# Fitting a nanobody to a phage head-tail connector protein

How does a binder grip a surface where an acidic side chain sits among greasy ones? A carboxylate needs polar partners if it is to give up its water, while methionine, leucine and valine suit close nonpolar packing. A helix of this target, a phage head-tail connector protein from Planococcaceae, poses both demands at once.

Target sequence, possibly one domain of the protein: MDYKPSEKDIDEIKSINGISAEVTKHDDYYRTMLPMLLEVVVGHTNNTFGGVYPDGSINLPGPVKIYLAKALERSLMTTGLKSRSMGSVSYSYDTSVPKELEGFLAPYKKVRFRASR

Starting nanobody (VHH): QVQLQESGGGLVQAGDSLRLSCAASGRTDSLKMAGWFRQAPGKEREFVAGIGLLLGATHYADFVKGRFTISRDNVKNTVYLQMNSLKPEDTAVYYCAANRKFYFKSFRRFADYWGQGTQVTVSS

Predicted structure:
């Protein structure tokens, strides 16, 4: 099943960031970016959080929701700044969890066992 | 190692639809992202569409404009590109690509694994 953020999910993200549900100018951006950021979370933690339900929802712990909200906030700010300066920093945002946000994910990281070689 | 094999290319007329398939084999459990690129003669390879294999998050090049849809079947280890309203400008070799990490922006230029390509030719 594919993850699909609901309007309630978007309102919750905005609430965590202190943004009123009535402020909708970035809702399409949130709808596009939430699935992408969550792919990074699942890949980084090796944790599927019980998987995606038939209605497209996923049951996320509160700290993971806080991570997503803060990561979206950073992404909006970085998008504006990226129009002015570039380099390897913008490349790293593509694939990494910001160090100051790692604490929200650390408790949910799962070890993947692999045969050595 | 992962092997990627494309299929479904061919000659079609403008306005037609075509569905490309990419079957993955080998150690596919390591893959996090897959997608499609294309290369027309004399042009650089360009990104078409990408999909996260864990949650199905999709990303498209601007020129797609809703005409193409990427999807996946994790049971069959297969990724699809449904191409509708084809134009002669879509004529290219289409390549399947895959990564071990989710690189939604960097995937536009780099992939860990590449298929051999399948030709799509759209006549007017």
């Amino acid at each position: 099943m594919d993850y699909k953020p609901s309007e309630k999910d978007i309102d919750e993200i905005k609430s965590i960031n202190g943004i009123s549900a009535e402020v909708t100018k970035h809702d399409d951006y949130y709808r596009t970016m939430l699935p992408m950021l969550l792919e990074v979370v699942v890949g980084h933690t090796n944790n599927t959080f019980g998987g995606v339900y038939p209605d497209g929802s996923i049951n996320l712990p509160g700290p993971v929701k806080i991570y997503l909200a803060k990561a979206l906030e950073r992404s909006l700010m970085t998008t504006g700044l990226k129009s002015r300066s570039m380099g390897s920093v913008s490349y790293s945002y593509d694939t990494s969890v910001p160090k100051e946000l790692e604490g929200f994910l650390a408790p949910y990281k799962k070890v993947r066992f692999r045969a050595s070689r | 190692q992962v092997q990627l094999q494309e299929s479904g290319g061919g000659l079609v007329q403008a306005g037609d639809s075509l569905r490309l398939s990419c079957a993955a084999s080998g150690r596919t459990d390591s893959l996090k992202m897959a997608g499609w690129f294309r290369q027309a003669p004399g042009k650089e390879r360009e990104f078409v569409a990408g999909i996260g294999l864990l949650l199905g998050a999709t990303h498209y090049a601007d020129f797609v404009k809703g005409r193409f849809t990427i999807s996946r079947d994790n049971v069959k280890n297969t990724v699809y590109l449904q191409m509708n309203s084809l134009k002669p400008e879509d004529t290219a070799v289409y390549y399947c690509a895959a990564n071990r990490k989710f690189y939604f922006k960097s995937f536009r230029r780099f992939a860990d694994y590449w298929g051999q390509g399948t030709q799509v030719t759209v006549s007017s």

Numbering runs sequentially along each chain and follows no antibody scheme. Every structure and outcome here is a computed prediction, with nothing measured in a laboratory.

At the start, the binder's CDR2 backbone at L54, L55, G56 and A57 hydrogen-bonds to the target's helical E39. Binder F102 in CDR3 rests on target M36, E39 and V40, and framework R72 forms a salt bridge with target D2. Each step mutates the incumbent, the best binder so far.

## Step 1: L55I

What happens when CDR2's L55 becomes its isomer, isoleucine? Predicted binding is essentially unchanged. The leucine packs against target L38, E39 and V42, while its backbone hydrogen-bonds to target E39 and the backbone of Y3. Isoleucine keeps those bonds and trades V42 for packing on target Y3 and P35, apparently an even exchange. The starting design remains the incumbent.

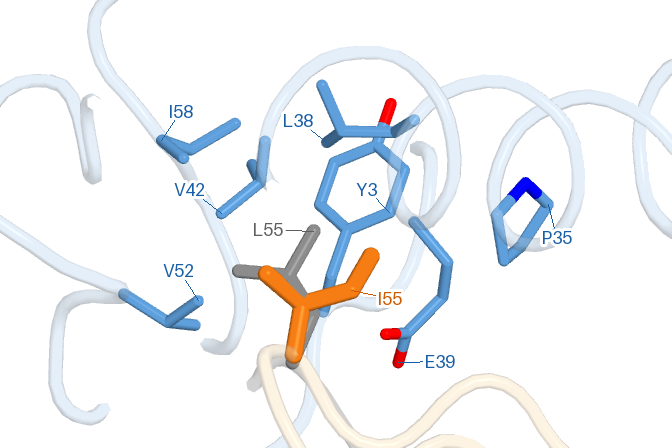
L55I near target Y3, P35, L38, E39 and V42, with the old side chain gray, the new one orange and target residues blue, as in all close-ups. These views use one predicted model apiece and draw its polar contacts as dashes; the description keeps to bonds found in a majority of the models.

## Step 2: G52R

How does arginine fare in place of G52 in CDR2? The predicted effect is strongly negative. The glycine only grazes target E39, and the variant cannot be placed reliably on the target. Arginine could in principle pair with glutamate, but there is probably no room for it where no side chain stood before. G52 stays.

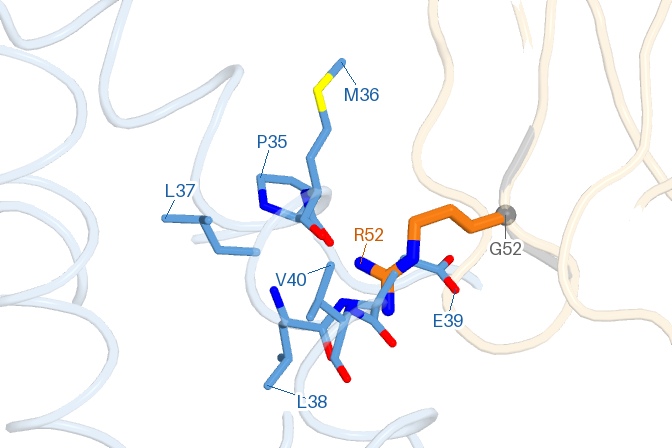
G52R, with the variant laid onto the earlier design's pose, near target P35 to V40.

## Step 3: A57V

What follows from valine at position 57 of CDR2? The variant is a far poorer predicted binder. The alanine nestles against target P35, M36 and E39, and its backbone bonds to E39. With valine, the model finds no convincing arrangement of the complex. A likely reading is that a methyl group already fills the space, and anything larger pushes the loop off the helix. A57 is retained.

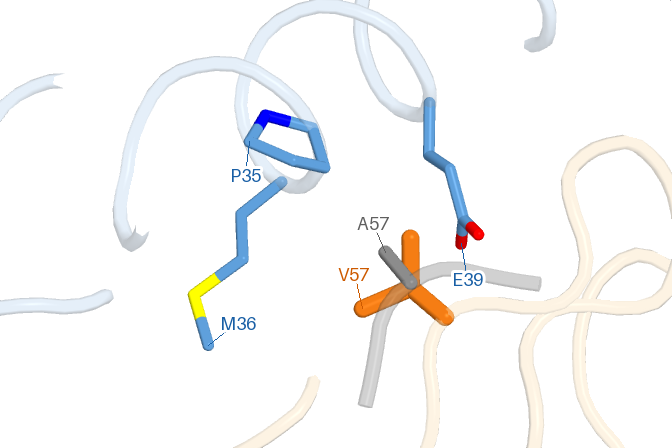
A57V beside target P35, M36 and E39.

## Step 4: D29N

What does removing the charge from D29 in CDR1 do? The predicted effect is negligible. Neither aspartate nor asparagine makes lasting contact with the target, so there seems to be little to gain or lose. The incumbent stands.

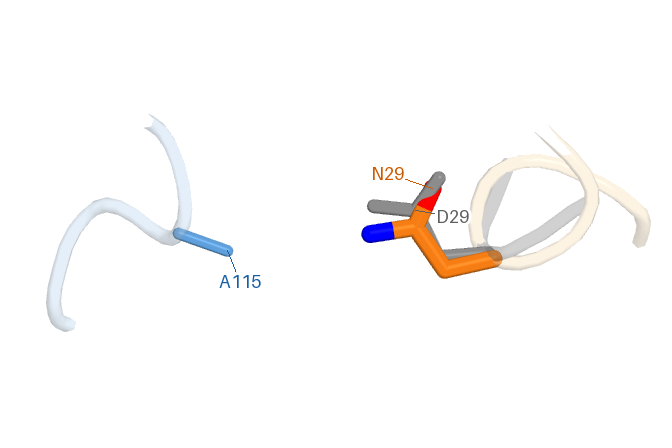
D29N near target A115, with the old binder laid onto the new pose.

## Step 5: L53F

How does an aromatic ring do at CDR2 position 53? It makes a poorer predicted binder. Leucine and phenylalanine both just brush target E39, so the contacts do not explain the loss. L53 stays.

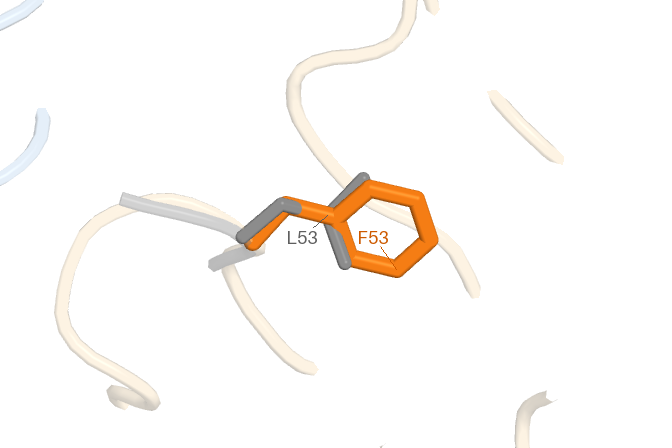
L53F, with no target residue close enough to be drawn.

## Step 6: F104W

What if F104 in CDR3 grows into tryptophan? Predicted binding stays about level. The phenylalanine lies against target M33, M36 and D94. Tryptophan packs on target M36 and T95 and hydrogen-bonds to the M36 backbone, something a phenyl ring cannot do.

The pose also shifts: binder H59 reaches target Y93, while binder K105 and S106 lose their hydrogen bonds to target D94. Gains and losses may cancel, and the mutation is not kept.

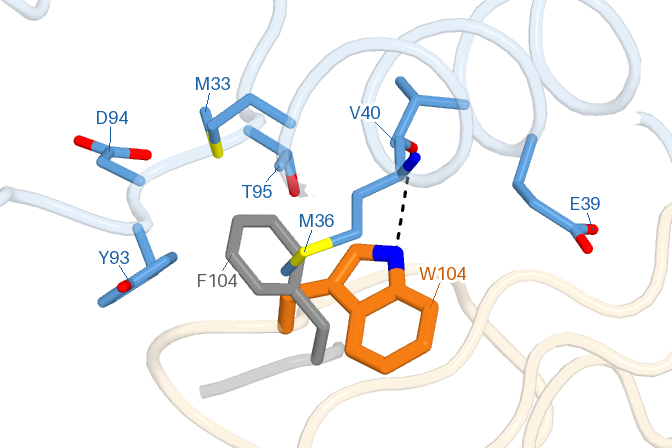
F104W among target M33, M36, Y93, D94 and T95.

## Step 7: F104L

And what if the same residue becomes leucine? This variant is a better predicted binder. Leucine keeps target M36, gives up M33 and D94, and packs against Y93. A smaller, more flexible hydrocarbon may fit between the helix methionine and the loop tyrosine more comfortably than either aromatic residue. F104L becomes the incumbent.

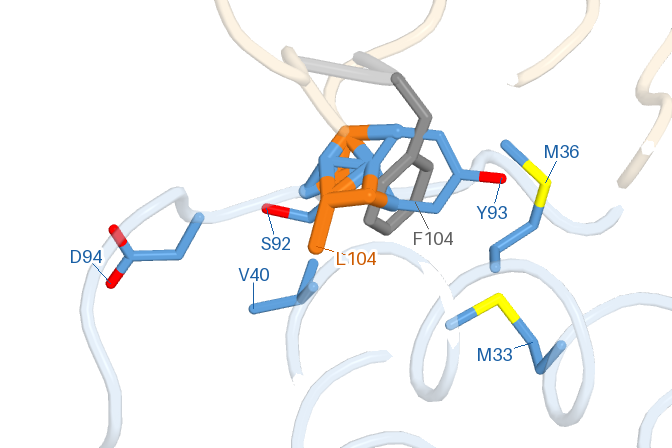
F104L among target M33, M36, Y93 and D94.

## Step 8: H59F

How does phenylalanine compare with H59 in CDR2? The predicted effect is positive. Histidine packs on target M36, and phenylalanine adds Y93, joining binder L104 on the same patch. A nonpolar ring plausibly suits methionine and tyrosine better than an imidazole, whose nitrogens are costly to bury without partners. The incumbent now carries F104L and H59F.

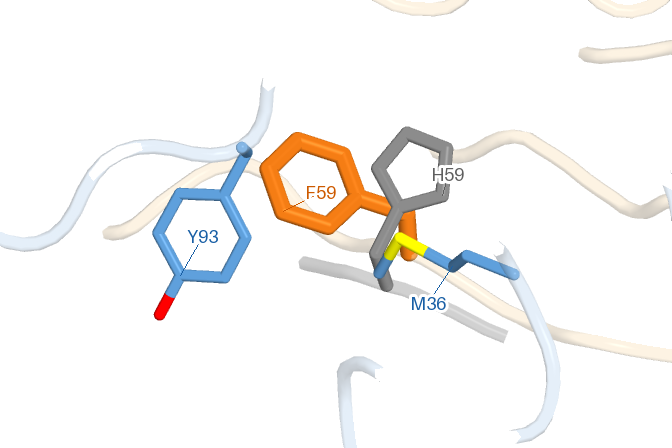
H59F beside target M36 and Y93.

## Step 9: L53V

What does the smaller valine do at position 53? The result is a poorer predicted binder. Like leucine, valine scarcely reaches target E39, and again the contacts offer no explanation. Since both a larger and a smaller residue lose ground, leucine may help to shape CDR2 itself. It remains in place.

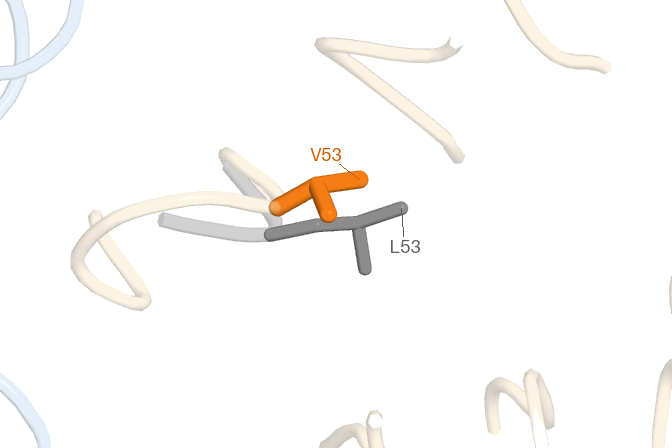
L53V, with no target residue near enough to appear.

## Step 10: L54N and A57L

What comes of mutating these CDR2 residues together? The predicted effect is heavily negative. In the incumbent, L54 packs on target V42, A57 lies against target P35, M36 and E39, and both backbones bond to E39. The double mutant has no dependable pose. Crowding at 57 would agree with step 3, but asparagine also removes a greasy partner for V42, and the two effects cannot be separated. Neither mutation is kept.

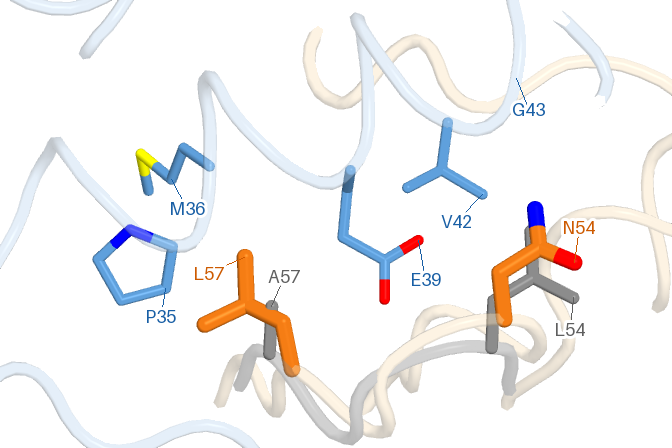
L54N and A57L near target P35, M36, E39, V42 and G43.

## Step 11: Y103N and S106R

How does this pair of CDR3 mutations fare? Together they give a better predicted binder. Although Y103 and S106 touch the target in the starting design, neither does so consistently in the incumbent. Afterward, N103 only skims target T95, and R106 has no stable partner. The contacts leave the gain unexplained, and neither mutation can be credited alone. Both join the incumbent.

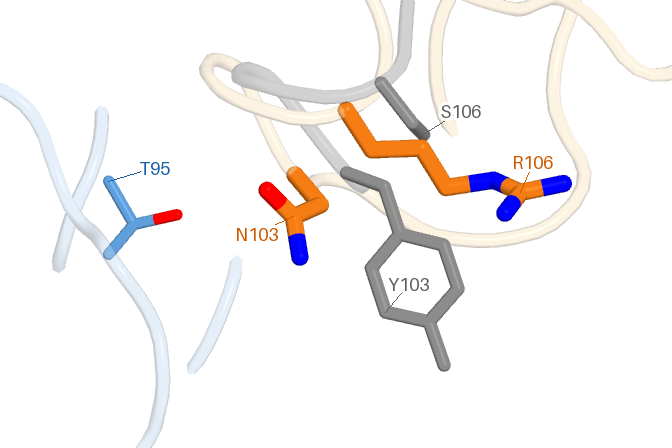
Y103N and S106R, with target T95.

## Step 12: A57Q

What about glutamine, flexible and polar, at position 57? It yields a much poorer predicted binder. Alanine's close fit against target P35, M36 and E39 gives way to a complex that cannot be modelled with confidence. Valine, leucine and glutamine differ in shape and polarity but all exceed alanine in bulk, which points to size as the likely problem. A57 stays.

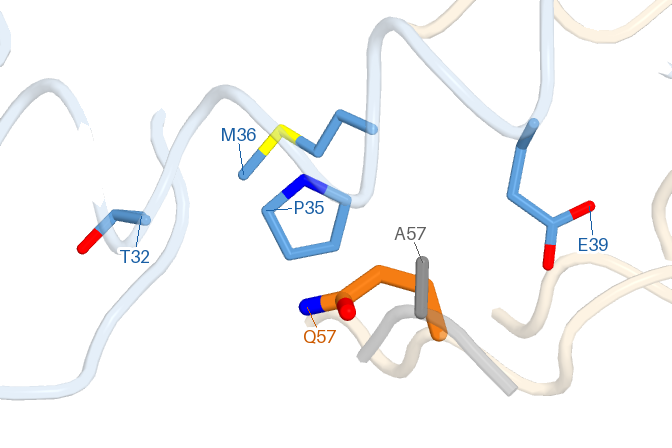
A57Q near target T32, P35, M36 and E39.

## Step 13: L54R

What does arginine do in place of L54, close to the target's glutamate? The predicted effect is negative. Arginine preserves the backbone bond to target E39 and the packing on V42, but forms no salt bridge. The unchanged contacts do not settle the cause, though an unpaired charge may suit valine less well than leucine does. L54 is retained.

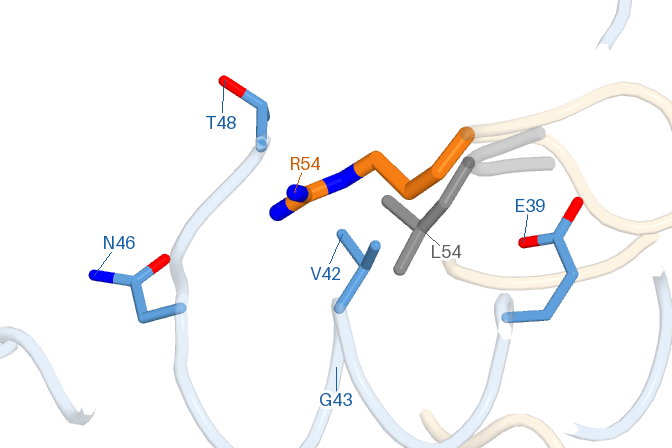
L54R near target E39, V42, G43, N46 and T48.

## Step 14: D29K

What if lysine reverses the charge at CDR1 position 29? Predicted binding hardly moves. Like the aspartate, lysine finds no regular partner on the target, so its charge probably matters little. The incumbent is unchanged.

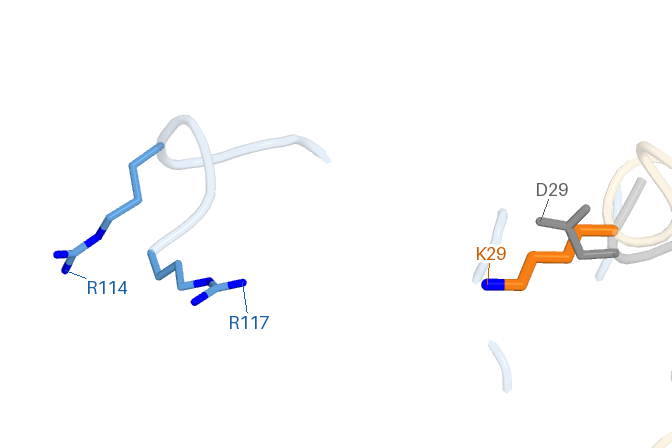
D29K with target R114 and R117.

## Step 15: L55I

How does the mutation from step 1 behave in the present incumbent? This time it gives a poorer predicted binder. Isoleucine keeps leucine's backbone bonds and its packing on target L38, E39 and V42, and adds packing on target Y3. Elsewhere, however, binder F59 loses touch with target Y93.

Branching next to the backbone may nudge CDR2 enough to break that contact, which the starting design does not have to lose. A mutation's effect can thus depend on the rest of the sequence. L55 stays.

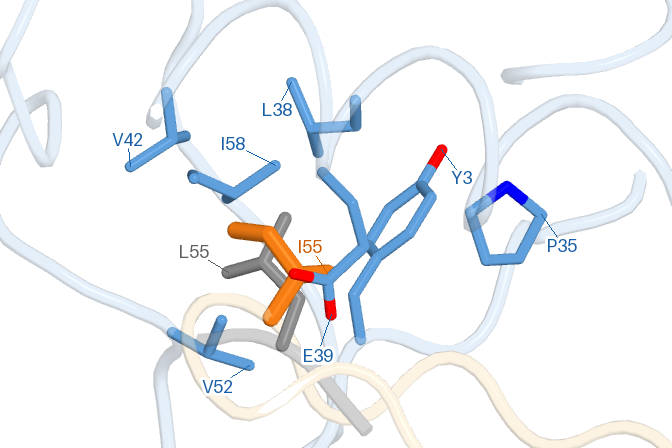
L55I near target Y3, P35, L38, E39 and V42.

## Step 16: D29R

What does arginine bring to position 29? The predicted effect is neutral. It engages the target no more steadily than aspartate does. Acidic, neutral and basic residues all perform alike here, as expected for a position outside the interface. The incumbent keeps D29.

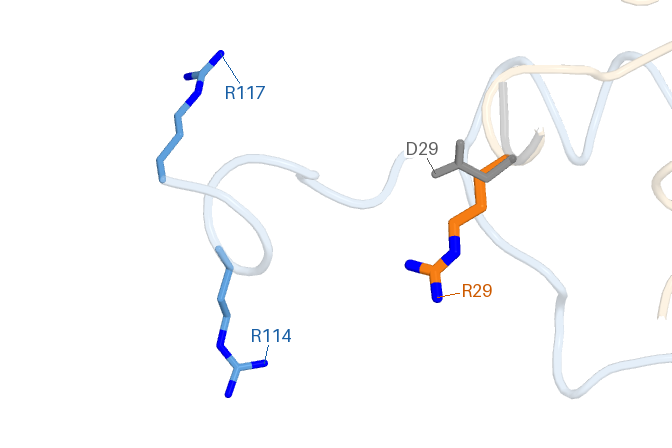
D29R with target R114 and R117.

## The resulting design

The best design overall is the incumbent from step 11, carrying H59F, Y103N, F104L and S106R. It is a far better predicted binder than the start, although its modelled interface is only moderately confident.

Final sequence: QVQLQESGGGLVQAGDSLRLSCAASGRTDSLKMAGWFRQAPGKEREFVAGIGLLLGATFYADFVKGRFTISRDNVKNTVYLQMNSLKPEDTAVYYCAANRKFNLKRFRRFADYWGQGTQVTVSS

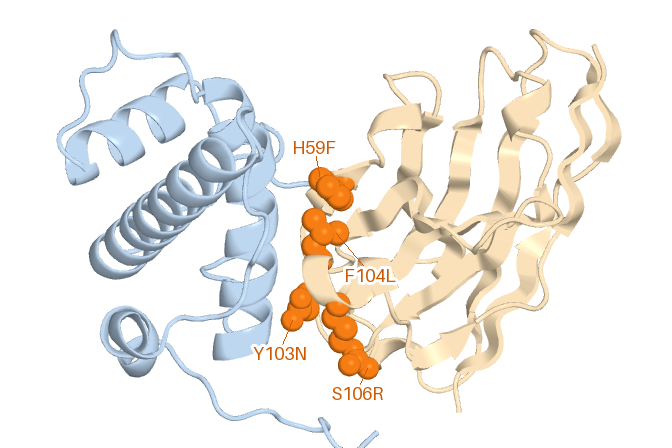
The whole final complex, with the target pale blue, the binder pale orange and the side chains that differ from the start as orange spheres.

## What this target wants from a binder

The predictions favor meeting target E39 with the backbone of binder residues 54 to 57 and surrounding it with nonpolar side chains. Leucines at binder positions 54 and 55 cover target V42 and L38, a small alanine at 57 fits against target P35 and M36, and G52 and L53 are best left alone. Binder F102 on the helix and the R72 salt bridge to target D2 persist from start to finish, though neither is tested by mutation.

The clearest predicted gains come from hydrophobic packing on target M36 and Y93, with phenylalanine at binder position 59 and leucine at 104. Binder N103 and R106 are favored as a pair for reasons that remain unclear, while position 29 is indifferent to the charges tried.

The predictions argue against added bulk at binder positions 52 and 57, arginine at 54, phenylalanine or valine at 53, and isoleucine at 55 once F59 rests on the target's Y93.